The target was a short chain dehydrogenase family protein from Pseudomonadota.

Target sequence: MKLSGNTIFITGGTSGIGRALAGAFSQRGNKVIVAGRRKALLDEIAKLNPGIDTVELDIGDAARIQEVAAQLIERYPALNVVINNADVMPFDDAGGPFDDDQARRLVDTNLLGPVRVSAAFVEQFNRLIVDNPIPVA

Starting binder sequence: SDDDDIVEALVEFILEAVEFAENDEPIPEEFVEEFREVLDESDPESRESILSLLVQLVEAADIDVNDLAILIATFREEEVKAVLENLLSR

Predicted complex (target, then binder):
């Protein structure tokens, strides 16, 4: 990919590296859509970076991933980059006794979430490749 | 916060390094030293994440990773190995 002229979806884009990527790509002439769990942080990013769009998403929520993917594909037909940046459950918060509920949340967020996000967009990329024939002239 | 500022600087360094490589320009030694200074102020989780970002951008931009070797050398060998093993296991 080039670092400009893309339409980019970033998960975990409300803090850390995801937030920094959203701003940096937006400044380089990309269309950026940021996902995160916290509406207040999404609103802050949109104010600081006019032109960034936002969507509430917890990547541990499989049904919500499907809904968001369908909405983004319809609304942004030029979407061509997905950045799986969500690392949304720090293991430090689990420093006490580790229970089954914490284990499930870690797996859903850090392992299955990125897989589910990638899978939701695979057909979009294949359709874009197929619908973009090489010019004969 | 201070942590947010460090991460923002590191991301900007990574994108600029990729731009040097895309333009077939060597990365200046001064750039690498500034990157190392900021990287040394970051925590280990941020260092691993930034390295993972660099490797993934190199792959996505179809850049020869050897063009960024001087930047990769600022990380510890165990950090590089861990990131590459995670990415290869996809």
């Amino acid at each position: 990919m080039k670092l400009s002229g893309n339409t980019i979806f970033i998960t975990g884009g409300t803090s850390g590296i995801g937030r920094a990527l959203a701003g940096a790509f937006s400044q380089r002439g990309n269309k950026v859509i940021v996902a995160g769990r916290r509406k207040a942080l999404l609103d802050e990013i949109a104010k600081l970076n006019p032109g960034i769009d936002t969507v509430e998403l917890d990547i541990g929520d499989a049904a919500r991933i499907q809904e968001v993917a369908a909405q983004l594909i319809e609304r942004y037909p030029a979407l061509n980059v997905v950045i799986n940046n969500a690392d949304v459950m720090p293991f430090d918060d689990a420093g006490g006794p580790f229970d089954d509920d914490q284990a499930r949340r870690l797996v859903d967020t850090n392992l299955l979430g990125p897989v589910r996000v990638s899978a939701a967009f695979v057909e979009q990329f294949n359709r874009l490749i197929v619908d973009n024939p090489i010019p004969v002239a | 916060s201070d942590d947010d500022d460090i991460v923002e600087a590191l991301v900007e360094f990574i994108l600029e390094a990729v731009e040097f490589a895309e333009n077939d320009e060597p990365i200046p030694e001064e750039f690498v030293e500034e990157f190392r200074e900021v990287l040394d102020e970051s925590d280990p989780e941020s260092r691993e994440s930034i390295l993972s970002l660099l490797v993934q951008l190199v792959e996505a931009a179809d850049i020869d990773v050897n063009d960024l070797a001087i930047l990769i050398a600022t990380f510890r060998e165990e950090e590089v190995k861990a990131v590459l093993e995670n990415l290869l296991s996809r």

All structures and binding outcomes described here were predicted by computation, and none was measured.

## Variant 1

V7Q+E8Y+E12K+A60D altered the starting binder. V7 had rested on the target's G16 and I17, E8 had grazed its A20, E12 had formed a salt bridge with its R28, and A60 had made a backbone hydrogen bond to its M1.

Together, the substitutions sharply lowered predicted affinity, and no reliable complex emerged. Lysine facing an arginine and polar groups at nonpolar contacts were both plausible causes.

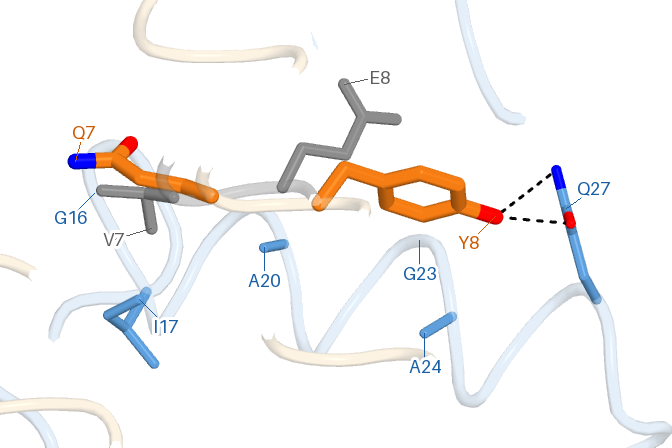
V7Q and E8Y near the target's G16, I17 and A20, with old side chains gray, new ones orange and target residues blue. Each close-up shows one of several predicted models, with close polar atoms joined by dashes; the discussion ignores those that don't recur across predictions.

## Variant 2

In E22D+S49Q+A61V, all the replaced residues had been peripheral: E22 near the target's M1 to L3, S49 near its I17 and A61 near its M1.

The binder showed a gain in predicted affinity and became the parent. Q49 lay against the target's I17 and hydrogen-bonded to its N132, while D22 and V61 made little contact. Glutamine's longer reach may have helped, though it was not tested alone.

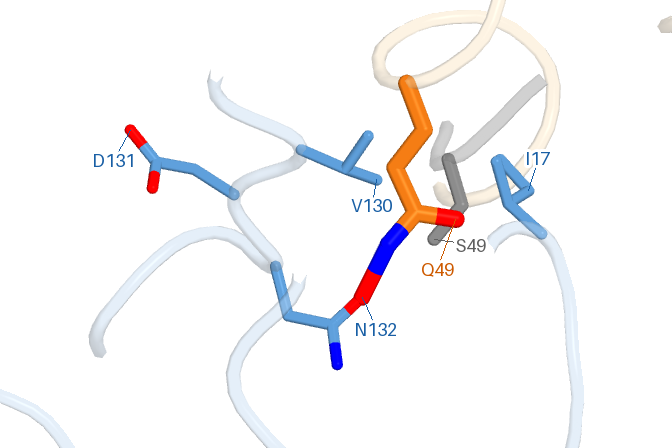
S49Q with the target's I17 and V130 to N132.

## Variant 3

L15E+Q56E+A60S replaced the leucine lying against the target's A24, F25 and R28, along with the residues hydrogen-bonded to the backbone of its I129 (Q56) and M1 (A60).

This was a large setback for predicted binding, with no dependable docking. Burying a charge at position 15 was probably costly, and glutamate at 56 would lack glutamine's hydrogen-bond donor.

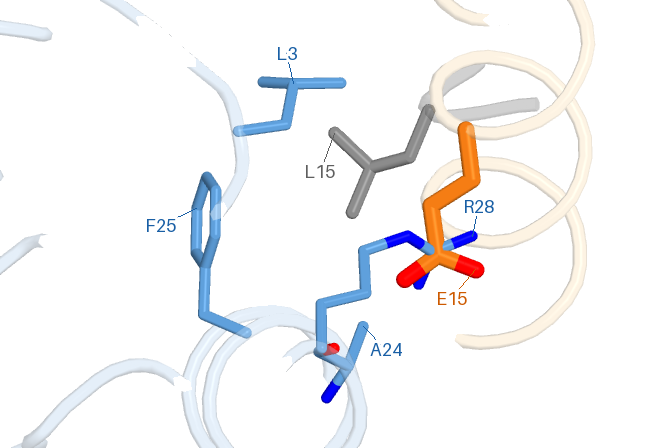
L15E, overlaid on the parent's pose, with the target's L3, A24, F25 and R28.

## Variant 4

L15Q+Q49E+L53M+L57M changed L15 again, together with Q49 at the target's I17 and N132, L53 on its L21, and L57 on its L128.

The set greatly weakened modelled binding and left the binder's placement uncertain. Even an uncharged polar group may have been unsuitable at position 15, although the flexible methionines or the new charge at 49 could also have been responsible.

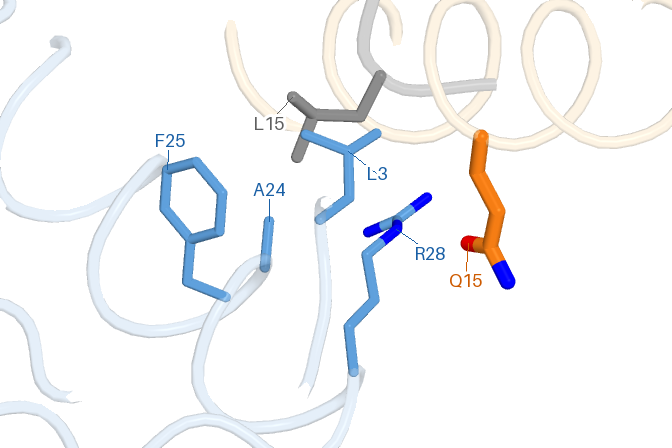
L15Q, superimposed on the parent's pose, with the target's L3, A24, F25 and R28.

## Variant 5

Q49S+A60Q+V61A restored the starting residues at 49 and 61 and replaced the alanine on the target's M1. Q49 had engaged the target's I17 and N132, and V61 had brushed its M1 and L3.

Predicted affinity fell steeply. S49 still touched the target's I17 but made no bond to N132, and A61 settled against its M1. Q60 lost the backbone bond to that methionine, and binder L53 left the target's L21, suggesting that the third helix had been unseated.

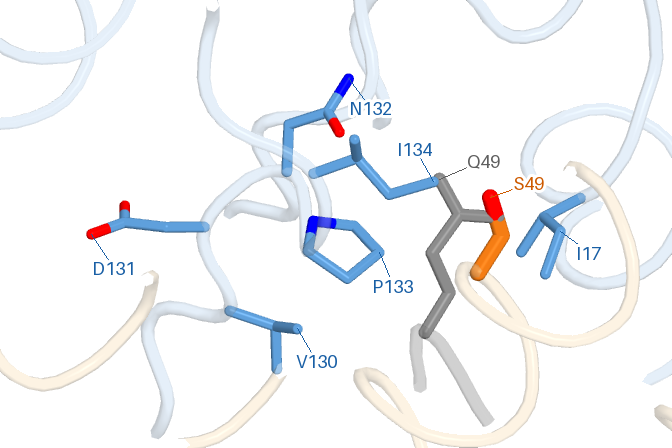
Q49S with the target's I17 and V130 to I134.

## Variant 6

E8Q+E12M+L15M+Q56R removed the glutamates paired with the target's R19 and R28, respectively. It also replaced L15, on the target's A24, F25 and R28, and Q56, bonded to its I129 backbone.

The variant showed a large loss in predicted affinity relative to the parent. Q8 stayed on the target's A20 and M12 lay on its A24, but both salt bridges were gone. M15 kept only F25 and R28 as partners, and R56 merely skimmed the target's N84. The nonpolar contacts apparently could not make up for the lost polar ones.

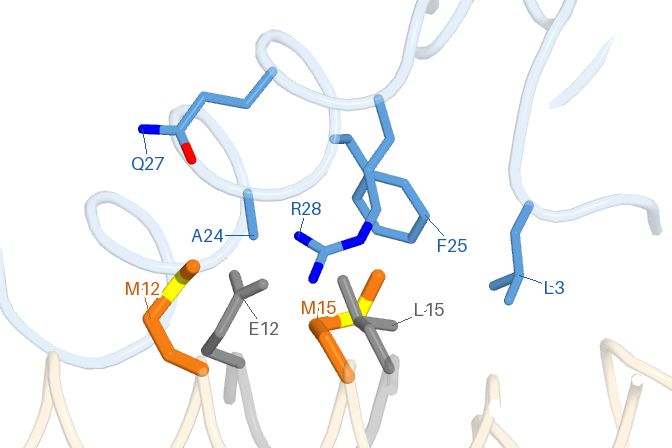
L15M and E12M with the target's L3, A24, F25, Q27 and R28.

## Variant 7

E8Q+L15Q+L53F+V61L revisited E8, paired with the target's R19, and L15, beside its F25. L53 had contacted the target's L21, while V61 sat loosely by its M1 and L3.

The combination was a major setback in the model, which found no convincing bound arrangement. Position 15 had again turned polar, and phenylalanine may have been too bulky at 53.

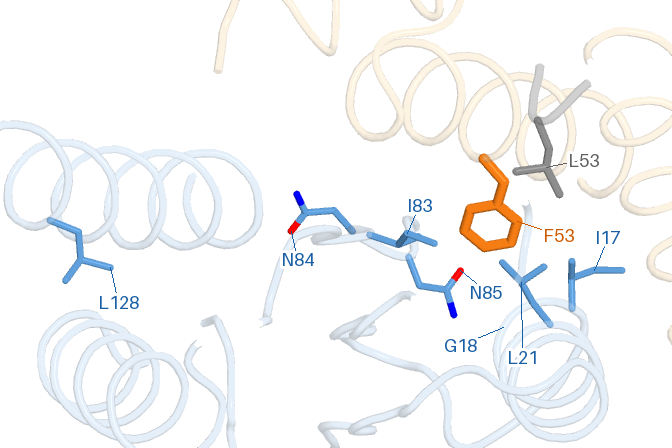
L53F with the target's I17, L21, I83, N85 and L128.

## Variant 8

S52D+Q56Y+V61I lay wholly in the third helix. S52 had grazed the target's I129, Q56 had hydrogen-bonded to that residue's backbone, and V61 had lightly touched the target's M1 and L3.

These changes severely weakened predicted binding, and the complex could not be modelled with confidence. Tyrosine was perhaps unable to reproduce the glutamine's backbone bond.

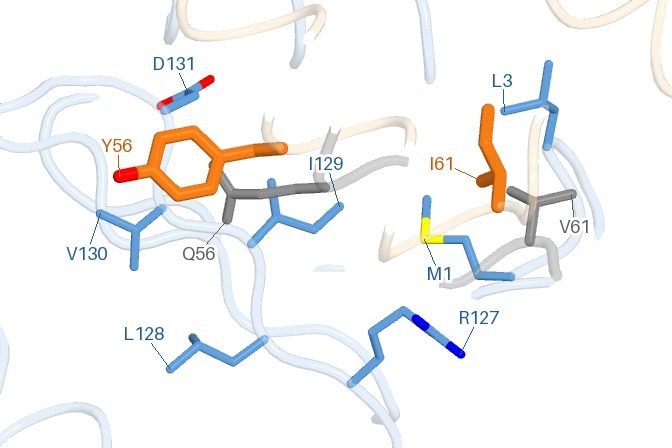
Q56Y and V61I with the target's M1, L3 and R127 to D131.

## Variant 9

E12F+E16Q+E45V+L57Q replaced E12, paired with the target's R28, and E16 at that arginine's fringe. E45 had leaned on the target's P133, and L57 on its L128.

The result was much lower predicted affinity and no trustworthy pose. Removing negative charge near the arginine and making position 57 polar were both possible explanations.

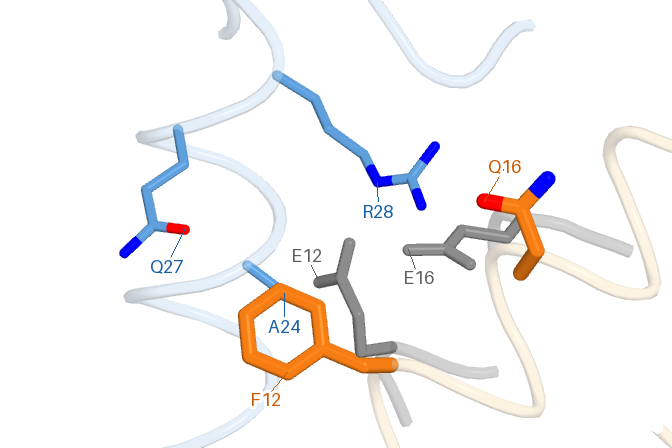
E12F and E16Q with the target's A24, Q27 and R28.

## Variant 10

L15F+E45I+I50L+V61I introduced only nonpolar residues. L15 had touched the target's A24, F25 and R28, E45 its P133, I50 its I17, and V61, faintly, its M1 and L3.

The binder lost predicted affinity against the parent, and its pose shifted. F15 additionally reached the target's L3 and L21, and I45 met its P135. However, L50 and Q49 withdrew from the target's I17, and L53 moved there from L21. The larger ring may have gained its contacts at the third helix's expense.

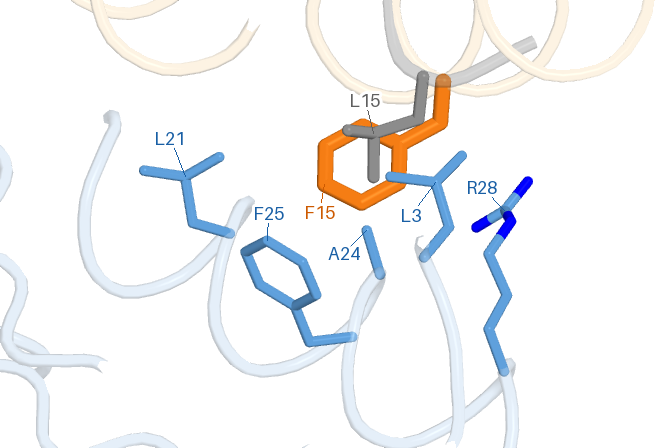
L15F with the target's L3, L21, A24, F25 and R28.

## Variant 11

In V7I+P44H+E45R+L53I, the old V7 had contacted the target's I17, E45 its P133 and L53 its L21. P44 had no persistent partner.

The set was an improvement for predicted binding and became the parent. I7 covered the target's G16 as well as I17, and I53 stayed on its L21. R45 only brushed the target's V88, and H44 remained unengaged. Small refinements of nonpolar fit may have helped, but no substitution could be singled out.

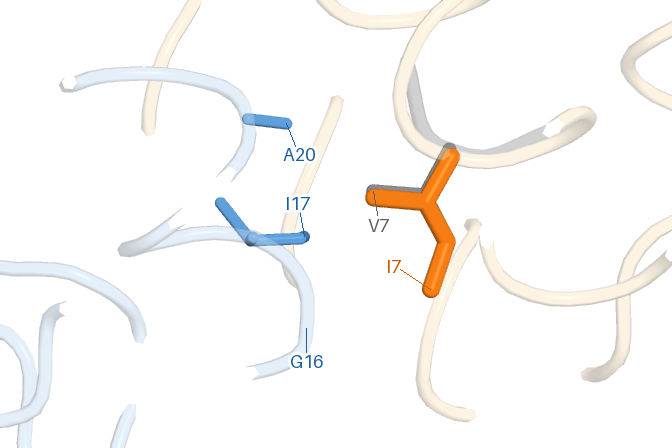
V7I with the target's G16, I17 and A20.

## Variant 12

E16F+E19D+S52L+L57H shortened E19, which had lain on the target's L3 and paired with its R28. E16 had been marginal to that arginine, L57 marginal to the target's L3 and F25, and S52 free of lasting contacts.

Predicted binding weakened greatly, with no credible placement. Aspartate may have been too short for the salt bridge, or histidine too polar for position 57.

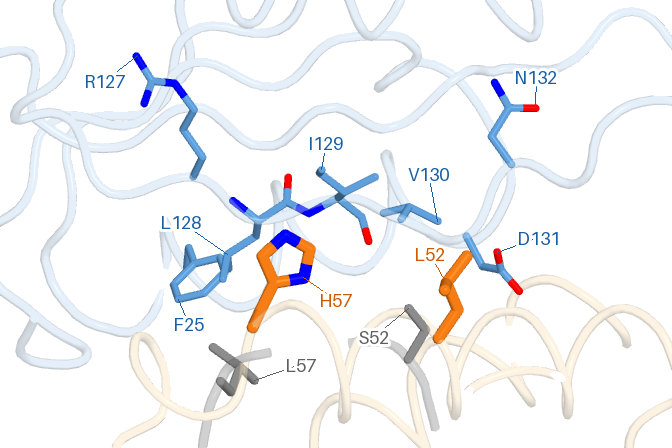
L57H and S52L, overlaid on the parent's pose, with the target's F25 and R127 to N132.

## Variant 13

E30D+I50L+I53T+A60I changed I50 on the target's I17, I53 on its L21 and A60 at its M1. E30, in the second helix, had no stable target contact.

The substitutions lowered predicted affinity markedly and moved the binder. L50 and T53 kept their partners, while I60 touched the target's M1 and V81 without the backbone bond. The contacts did not clearly explain the loss, though threonine is a small, polar partner for a leucine.

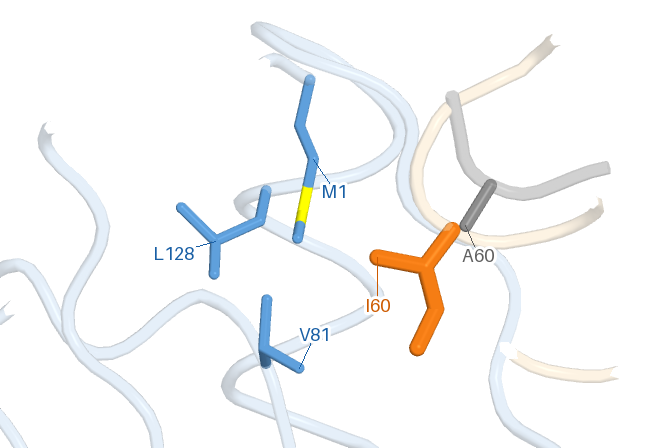
A60I with the target's M1, V81 and L128.

## Variant 14

E48I+I50L+V58I+A60I repeated the substitutions at I50 and A60, which had contacted the target's I17 and M1. Neither E48 nor V58 had engaged the target consistently.

The variant gained predicted affinity and became the parent. In a shifted pose, I48 met the target's V88, L50 kept its I17, and I60 spanned its M1, V81 and P135, while I58 stayed uninvolved. Elsewhere, V61 gave up contact with the target's L3, L15 picked it up, and D22 and N23 bonded to the target's K2.

The broader nonpolar surface and new polar bonds probably both contributed. Since I50L+A60I also appeared in variant 13, the difference lay in the accompanying changes at 30, 48, 53 and 58.

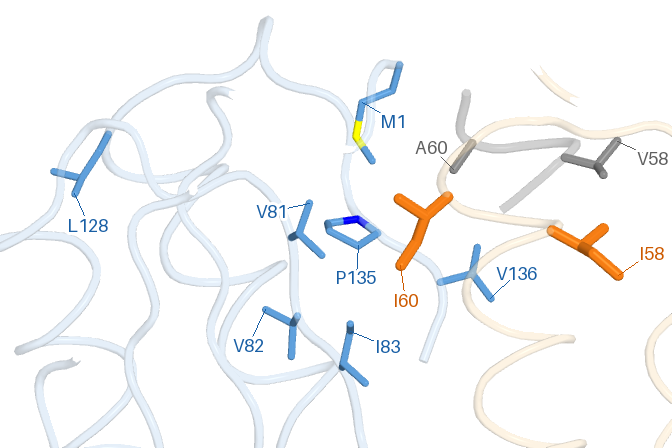
A60I and V58I with the target's M1, V81, I83 and P135.

## Variant 15

E16N+D22E+L50Y altered E16 at the edge of the target's R28, D22 in its salt bridge with the target's K2, and L50 on the target's I17.

This was a large setback for modelled binding, and the pose moved. E22 lay along the target's K2 and bonded to its L3 backbone, but the salt bridge and binder N23's hydrogen bond were lost. N16 and Y50 kept their predecessors' partners. The longer acid or the bulkier tyrosine may have disturbed the alignment.

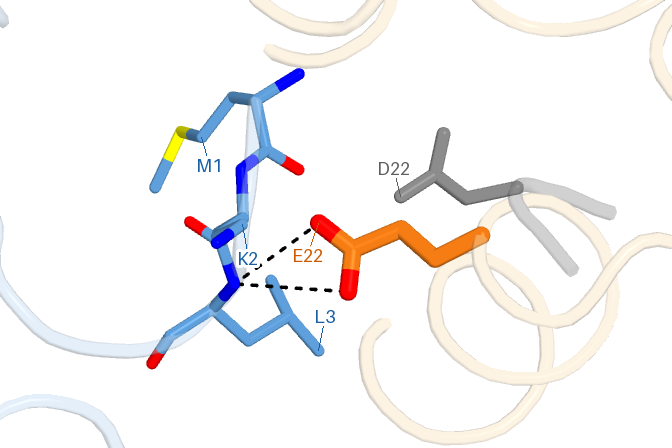
D22E with the target's M1, K2 and L3.

## Variant 16

V11F+I53H+L57M+E59I replaced V11, against the target's A20 and L21, and I53, against its L21 and N85. L57 had skimmed the target's F25 and I83, and E59 its V136.

The changes strongly weakened predicted binding, leaving no well-defined complex. Rings on both sides of the target's L21 may have crowded the interface.

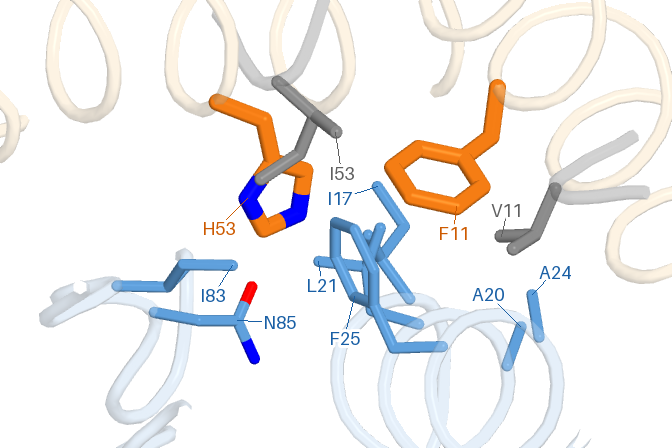
I53H and V11F with the target's I17, A20, L21, I83 and N85.

## What the predictions favored

The best design was variant 14, which had a confidently modelled interface and far better predicted binding than the start.

Final sequence: SDDDDIIEALVEFILEAVEFADNDEPIPEEFVEEFREVLDESDHRSRIQLLSILVQLIEIVDIDVNDLAILIATFREEEVKAVLENLLSR

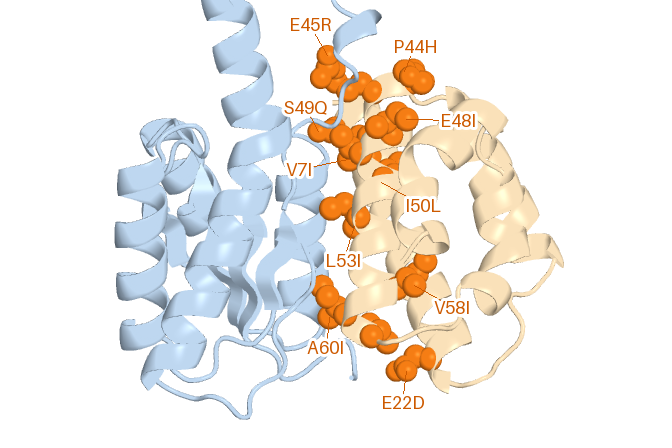
The final complex, with the target pale blue, the binder pale orange and side chains differing from the start shown as orange spheres.

The predictions favored medium-sized aliphatic side chains along the target's I17-to-F25 surface. Binder I7 and L50, joined by Q49, covered I17, while V11, L15 and I53 surrounded L21. L15 also reached the target's L3, A24, F25 and R28, and V18 added to the cover of L3. Farther out, I48 met the target's V88, and I60 its M1, V81 and P135.

Around this core, the favored design matched the target's charges: binder E12 and E19 with R28, D22 and the neutral N23 with K2, and R45 with D87. Binder Q56 hydrogen-bonded to the target's N84 backbone.

The predictions disfavored every variant that replaced E12, L15, Q56 or L57, put an aromatic ring at 11, 50 or 53, or placed a polar side chain at 53 or 60. Because substitutions always came in groups, these were patterns rather than isolated effects. Overall, the target appeared to prefer a close aliphatic fit without added aromatic bulk in the core, bordered by complementary charges of suitable length.